# Editing a nanobody against a streptococcal phage integrase domain

Our target was a phage integrase N-terminal SAM-like domain-containing protein from Streptococcus.

Target sequence, possibly one domain of the protein: MGSIKSIPSLLKRVGGSLTIICNYFRKECIMPRKRNSLKHDLFIAASKNITNNRTRTSYKRAITRFTKWAKEHNIKKKSDITEEVIQLYQLDLNDDPKQYSVATIHTYLAPICKAVDINMNID

Starting nanobody, numbered sequentially along the chain: QVQLQESGGGLVQAGGSLRLSCAAAGRGADRYAMGWFRQAPGKEREFVGTMSPLRGDTYYADSVKGRFIISRDNAKNTVYLQMNSLKPEDTAVYYCAAALIPRRDAEEYDYWGQGTQVTVSS

Predicted starting complex, target first:
Amino acid sequence: MGSIKSIPSLLKRVGGSLTIICNYFRKECIMPRKRNSLKHDLFIAASKNITNNRTRTSYKRAITRFTKWAKEHNIKKKSDITEEVIQLYQLDLNDDPKQYSVATIHTYLAPICKAVDINMNID
Amino acid sequence: QVQLQESGGGLVQAGGSLRLSCAAAGRGADRYAMGWFRQAPGKEREFVGTMSPLRGDTYYADSVKGRFIISRDNAKNTVYLQMNSLKPEDTAVYYCAAALIPRRDAEEYDYWGQGTQVTVSS
């Protein structure tokens, strides 16, 4: 393979993190993009333009419950979340032993619907 | 746990029709996408079609589109595969499968029936 151009900052270990390993053998430098979790993707989408910390905390709680359920049902991407998936999740909320109120169910559903841009028709 | 039971397989002449049934039992069985797969001797299991759990939206493999129709009887918790204009290459063991959402890959289905043989003679 070819020579390495000396770029010390690209070859250094910084703070325990590996520096980008440019392929010194003339292969392209391919930097794998870190894949975001479904929870992260939903939270970013739902909390867009939301600055209120109480609201953001409520959204995080709702999304955490949803993504736990979603993982159990092999729902891995935001694009997997259709209106029908939301309806199935609503049935799961209805079956929860805590017997949530209608208001609480809405609180759990609203951030998910917002994150995937689906209009929610609860009751 | 969902239990699936296929029926309706048999021998049919090319150009003929046959209807398969898949009865679903178990808690929450009505909340699953119900799919059909088939496996010919020496081949891998192949997607045929699937139906979404609540809306009943249907999706088909290109090889059967326009000839096979999936329908559902909610009162009986049963999904049907109406197979029309049958060809010898449709000969296979047909399997019913269930997953929460419609999928084309067999690996993503959680529950399976035992299969029913369909043989199309020329």

All structures and effects here come from computational prediction, and real binding may differ.

## Step 1: L54→Y

We began in the nanobody's CDR2 with L54→Y. The leucine lay against the target's helical residues E84, Q87 and L88, and its backbone hydrogen-bonded to E84.

The edit was predicted to weaken binding sharply. The variant had no reliable placement on the target, perhaps because a rigid ring could not fit where leucine had. The starting nanobody remained the working design.

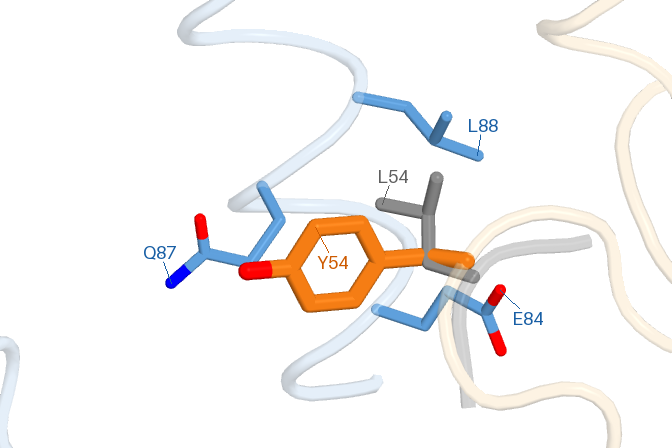
L54→Y beside target E84, Q87 and L88, with the old side chain gray, the new one orange and the target's residues blue. Dashes in these pictures mark polar contacts in a single prediction; the text goes by what most predictions agree on, which may be fewer bonds.

## Step 2: P53→V

Next door in CDR2 came P53→V. The proline rested on the target's E84 and L88.

Predicted binding was essentially unchanged, and proline stayed. Valine gained a backbone hydrogen bond to E84, but the packing was lost and the nanobody shifted on the target. Gain and loss may have cancelled.

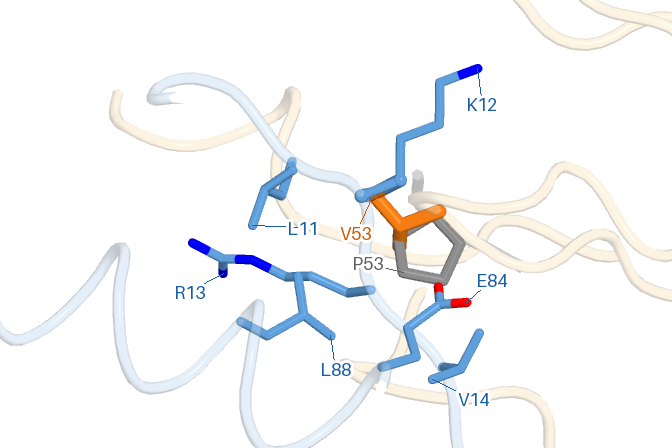
P53→V with target L11 to V14, E84 and L88, the old binder overlaid on the new pose.

## Step 3: S52→V

S52→V replaced a CDR2 serine that hydrogen-bonded to the target's E84.

This was predicted to impair binding severely, and we kept serine. No dependable complex emerged. A hydroxyl is a natural partner for a carboxylate, and valine probably left that acid facing a group with no hydrogen bond to offer.

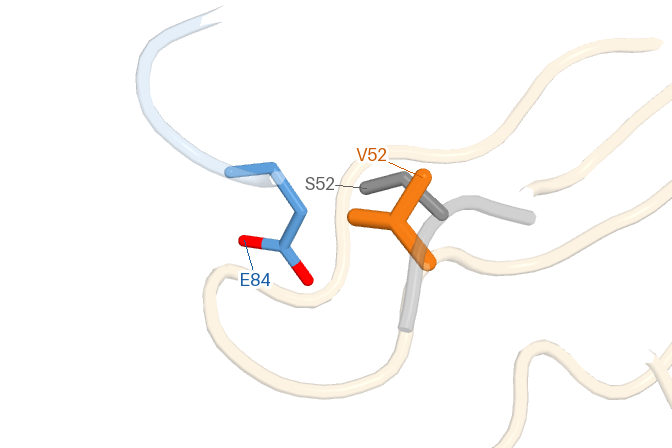
S52→V next to target E84.

## Step 4: L54→V

What about a smaller side chain at nanobody position 54? L54→V shortened the leucine that spanned the target's E84, Q87 and L88.

Binding was predicted to weaken, and the edit was dropped. The pose was again uncertain. Valine is hydrophobic too, but shorter and branched nearer the backbone, so leucine's reach and shape seemed to matter.

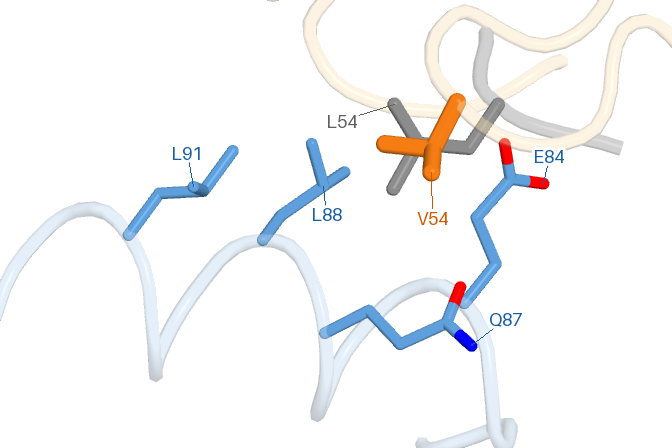
L54→V among target E84, Q87, L88 and L91.

## Step 5: I101→S

We moved to CDR3 for I101→S. This isoleucine only grazed the target's I75, D80 and V85.

The change was predicted to impair binding greatly, so isoleucine stayed. The variant found no convincing pose. Such light contacts hardly explain that, although the isoleucine may have supported the loop's shape or sheltered nonpolar surface.

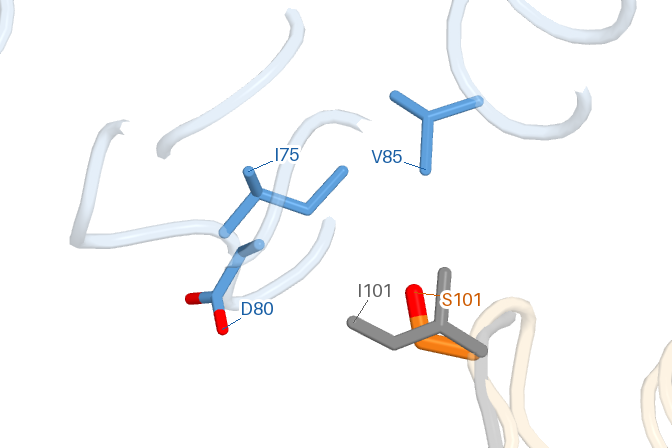
I101→S with target I75, D80 and V85, the variant overlaid on the earlier design's pose.

## Step 6: L54→F + E108→Y

L54→F + E108→Y put aromatic rings into two nanobody loops. L54 sat against the target's E84, Q87 and L88, while E108, in CDR3, just brushed the target's N74.

Together they were predicted to weaken binding drastically, and neither was kept. The complex could not be placed with confidence. Phenylalanine may have fitted as poorly as tyrosine had at 54, but we could not separate the two edits.

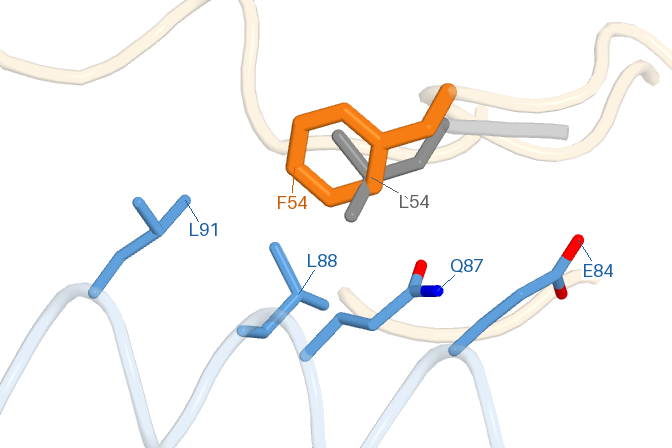
L54→F near target E84, Q87, L88 and L91.

## Step 7: R31→T + L54→F

Then came R31→T + L54→F. In CDR1, R31 leaned on the target's L91 and formed a salt bridge with its D95. L54 still covered target E84, Q87 and L88.

Here the pair was predicted to impair binding heavily, and we set it aside. There was no trustworthy pose to inspect. Threonine lacks arginine's length and charge, but with phenylalanine also present, its own cost remained unknown.

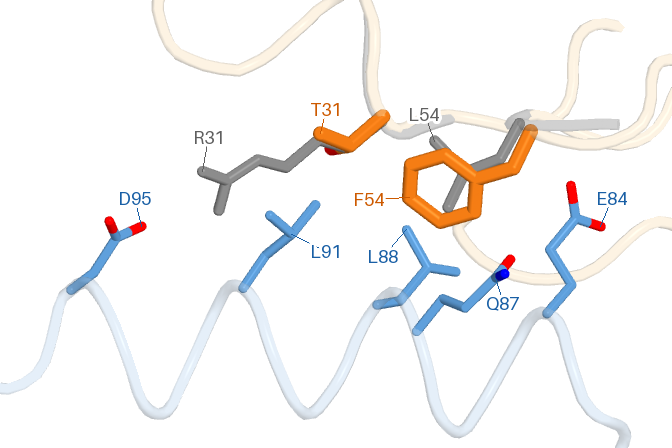
R31→T + L54→F with target E84, Q87, L88, L91 and D95, the variant overlaid on the earlier design's pose.

## Step 8: R55→L + E107→D

This step combined R55→L + E107→D. R55, in CDR2, lay on the target's E84 and hydrogen-bonded to it through the backbone. E107, in CDR3, had no lasting contact with the target.

The pair left predicted binding about where it was, and the working design stood. L55 preserved both the packing and the backbone bond, while D107 stayed clear of the target. Those contacts apparently did not need arginine's charge.

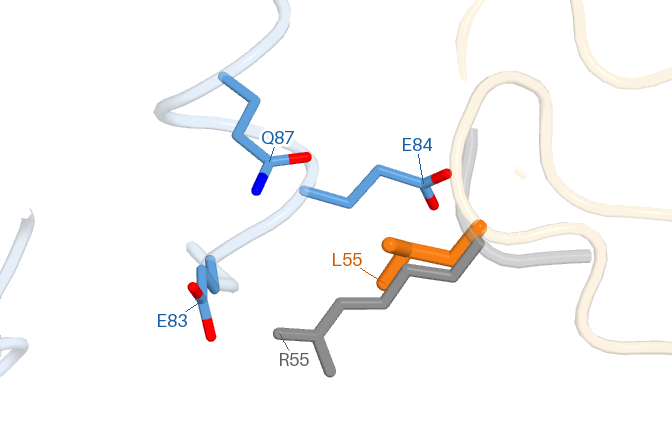
R55→L beside target E83, E84 and Q87.

## Step 9: L54→W

L54→W put the largest side chain in place of the CDR2 leucine nestled against target E84, Q87 and L88.

Tryptophan was predicted to weaken binding greatly and was discarded. Once more the pose was unreliable. With both larger and smaller replacements faring poorly, this patch seemed to favor leucine's particular shape.

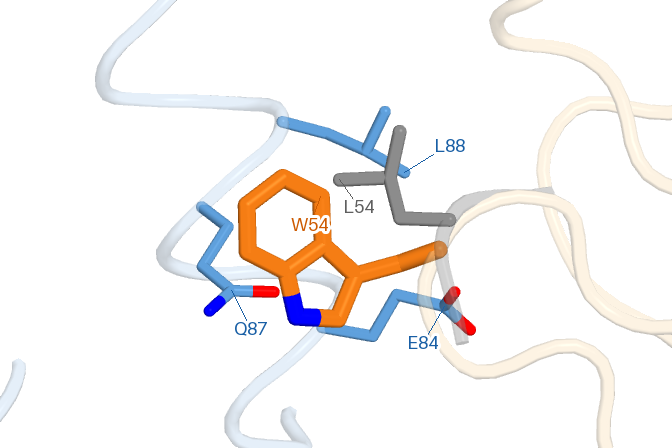
L54→W with target E84, Q87 and L88, the variant overlaid on the earlier design's pose.

## Step 10: P53→A

P53→A returned to the CDR2 proline that rested on the target's E84 and L88.

This edit was predicted to improve binding, and it entered the working design. Alanine gave up the packing and gained a backbone hydrogen bond to E84. Why might that happen? Proline has no backbone NH to donate, and replacing it supplies one. Valine had made the bond too, but alanine's small methyl group was probably easier to accommodate.

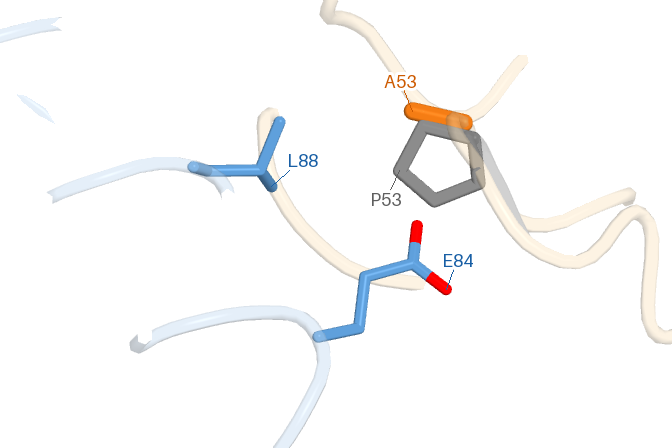
P53→A against target E84 and L88.

## Step 11: S52→Y + R55→S

With A53 in place, we tried S52→Y + R55→S in CDR2. S52 hydrogen-bonded to the target's E84, and R55 met the same residue through packing and a backbone bond.

The combination was predicted to impair binding and was not carried forward. Y52 lay against E84 without a hydrogen bond. S55 kept the backbone bond and added another hydrogen bond to E84, but lost the packing. Losing the serine at 52 may have hurt, as in step 3, though either edit could have contributed.

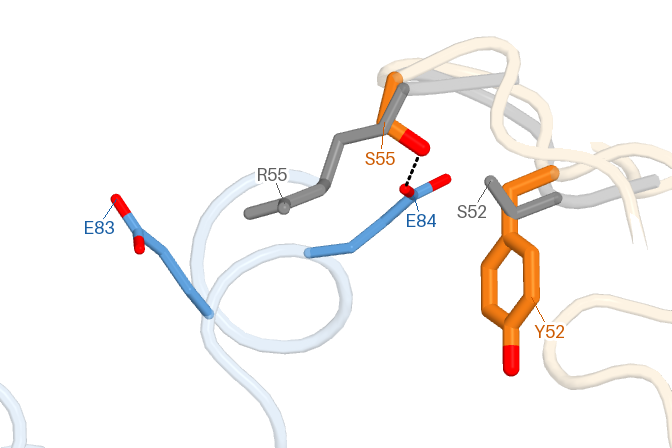
S52→Y + R55→S around target E83 and E84.

## Step 12: E108→W

E108→W enlarged the CDR3 glutamate that only skimmed the target's N74.

On this working design, it was predicted to weaken binding, so glutamate stayed. Yet tryptophan settled against N74 and K76 in a target loop. The contacts did not explain the result, a reminder that touching more surface need not help.

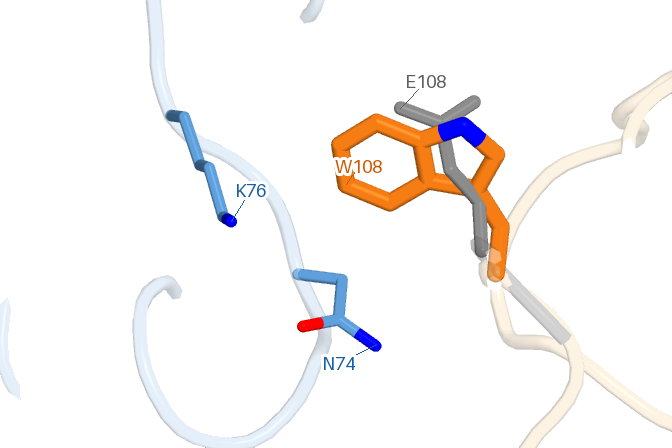
E108→W by target N74 and K76.

## Step 13: G28→K

Over in CDR1, G28→K gave a side chain to a glycine that made no persistent contact with the target.

Binding was predicted to strengthen, and K28 joined A53 in the working design. The lysine lay along the target's D95 and formed a salt bridge with it. A long, positive side chain probably suited this acidic stretch of helix, which glycine could not reach.

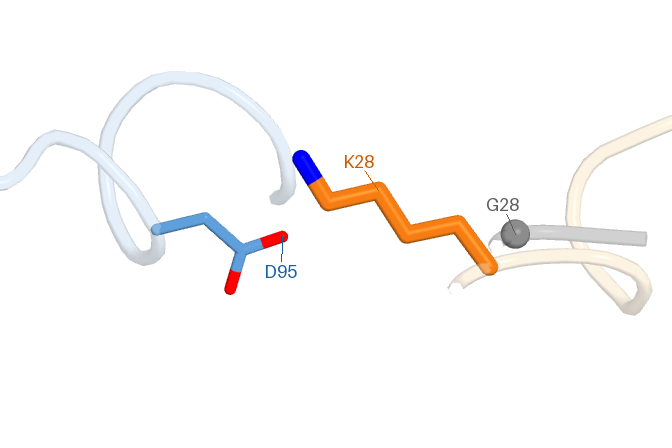
G28→K near target D95.

## Step 14: L100→H

L100→H changed a CDR3 leucine that touched the target's W69, H73, I75 and L88.

The swap was predicted to improve binding, and we kept it. Of those neighbors, histidine retained only H73, but contacts changed elsewhere. The nanobody's K28 and R31 gained salt bridges with target D92, its L54 reached target L91, and K28 stopped packing on D95. The benefit may therefore have come from a reseating of the other loops.

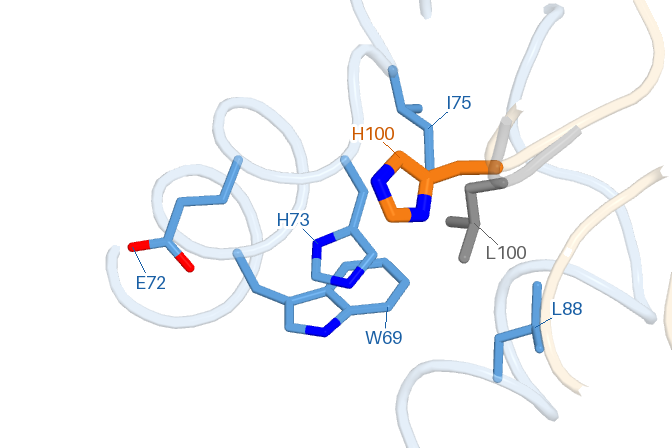
L100→H among target W69, E72, H73, I75 and L88.

## Step 15: R55→Y + E108→W

We then made R55→Y + E108→W. By now the nanobody's R55 had a salt bridge to target E83, besides its packing and backbone bond with E84. Its E108 still barely reached target N74.

These edits were predicted to strengthen binding, and both were kept. Y55 traded the salt bridge for a hydrogen bond to E83, lay across E83 and E84, and preserved the backbone bond. W108 again rested on N74 and K76. Tyrosine's ring and hydroxyl plausibly suited the two glutamates, but we could not assign it the credit. W108 had been unfavorable alone, yet that was before K28 and H100 arrived.

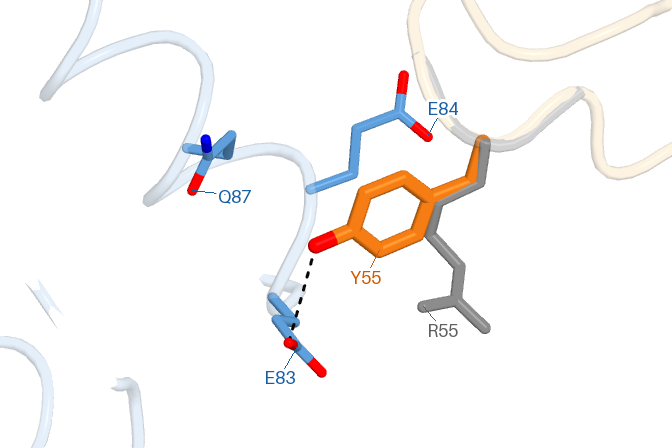
R55→Y beside target E83, E84 and Q87.

## What this target wants from a binder

The best design overall carried G28→K + P53→A + R55→Y + L100→H + E108→W. It was predicted to bind far more strongly than the starting nanobody, with a confidently modelled interface.

Final sequence: QVQLQESGGGLVQAGGSLRLSCAAAGRKADRYAMGWFRQAPGKEREFVGTMSALYGDTYYADSVKGRFIISRDNAKNTVYLQMNSLKPEDTAVYYCAAAHIPRRDAEWYDYWGQGTQVTVSS

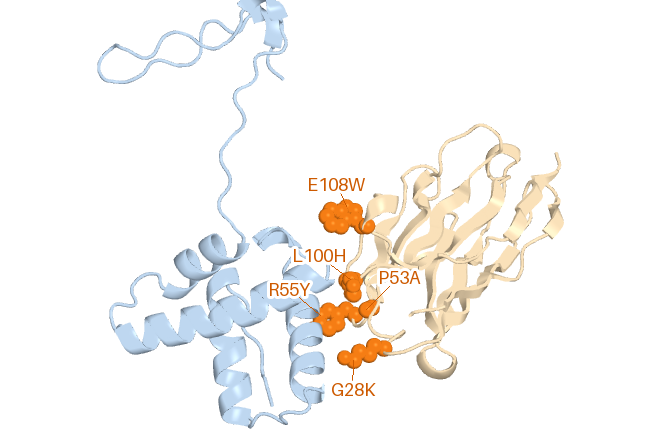
The whole final complex, with the target pale blue, the binder pale orange and the side chains that differ from the start as orange spheres.

So what did the predictions favor? First came a CDR2 that surrounded target E84 with hydrogen bonds, from S52 and from the backbones of positions 53 to 55. Small alanine suited 53, and leucine at 54 fitted against target Q87, L88 and L91. Position 55 was more tolerant, with tyrosine covering target E83 and E84 in the best design.

In CDR1, the predictions favored long, positive side chains, K28 and R31, facing target D92 and D95. In CDR3, they favored H100 against target H73 and hydrophobic I101 against target I75 and D80. The nanobody's R103, never edited, formed a salt bridge with target D80 and a hydrogen bond to the backbone of N74.

The predictions argued against aromatic rings or valine at binder position 54, giving up serine at 52, and shrinking I101 to serine. Tryptophan at 108 deserved caution, since it was unfavorable alone and was kept only alongside other edits.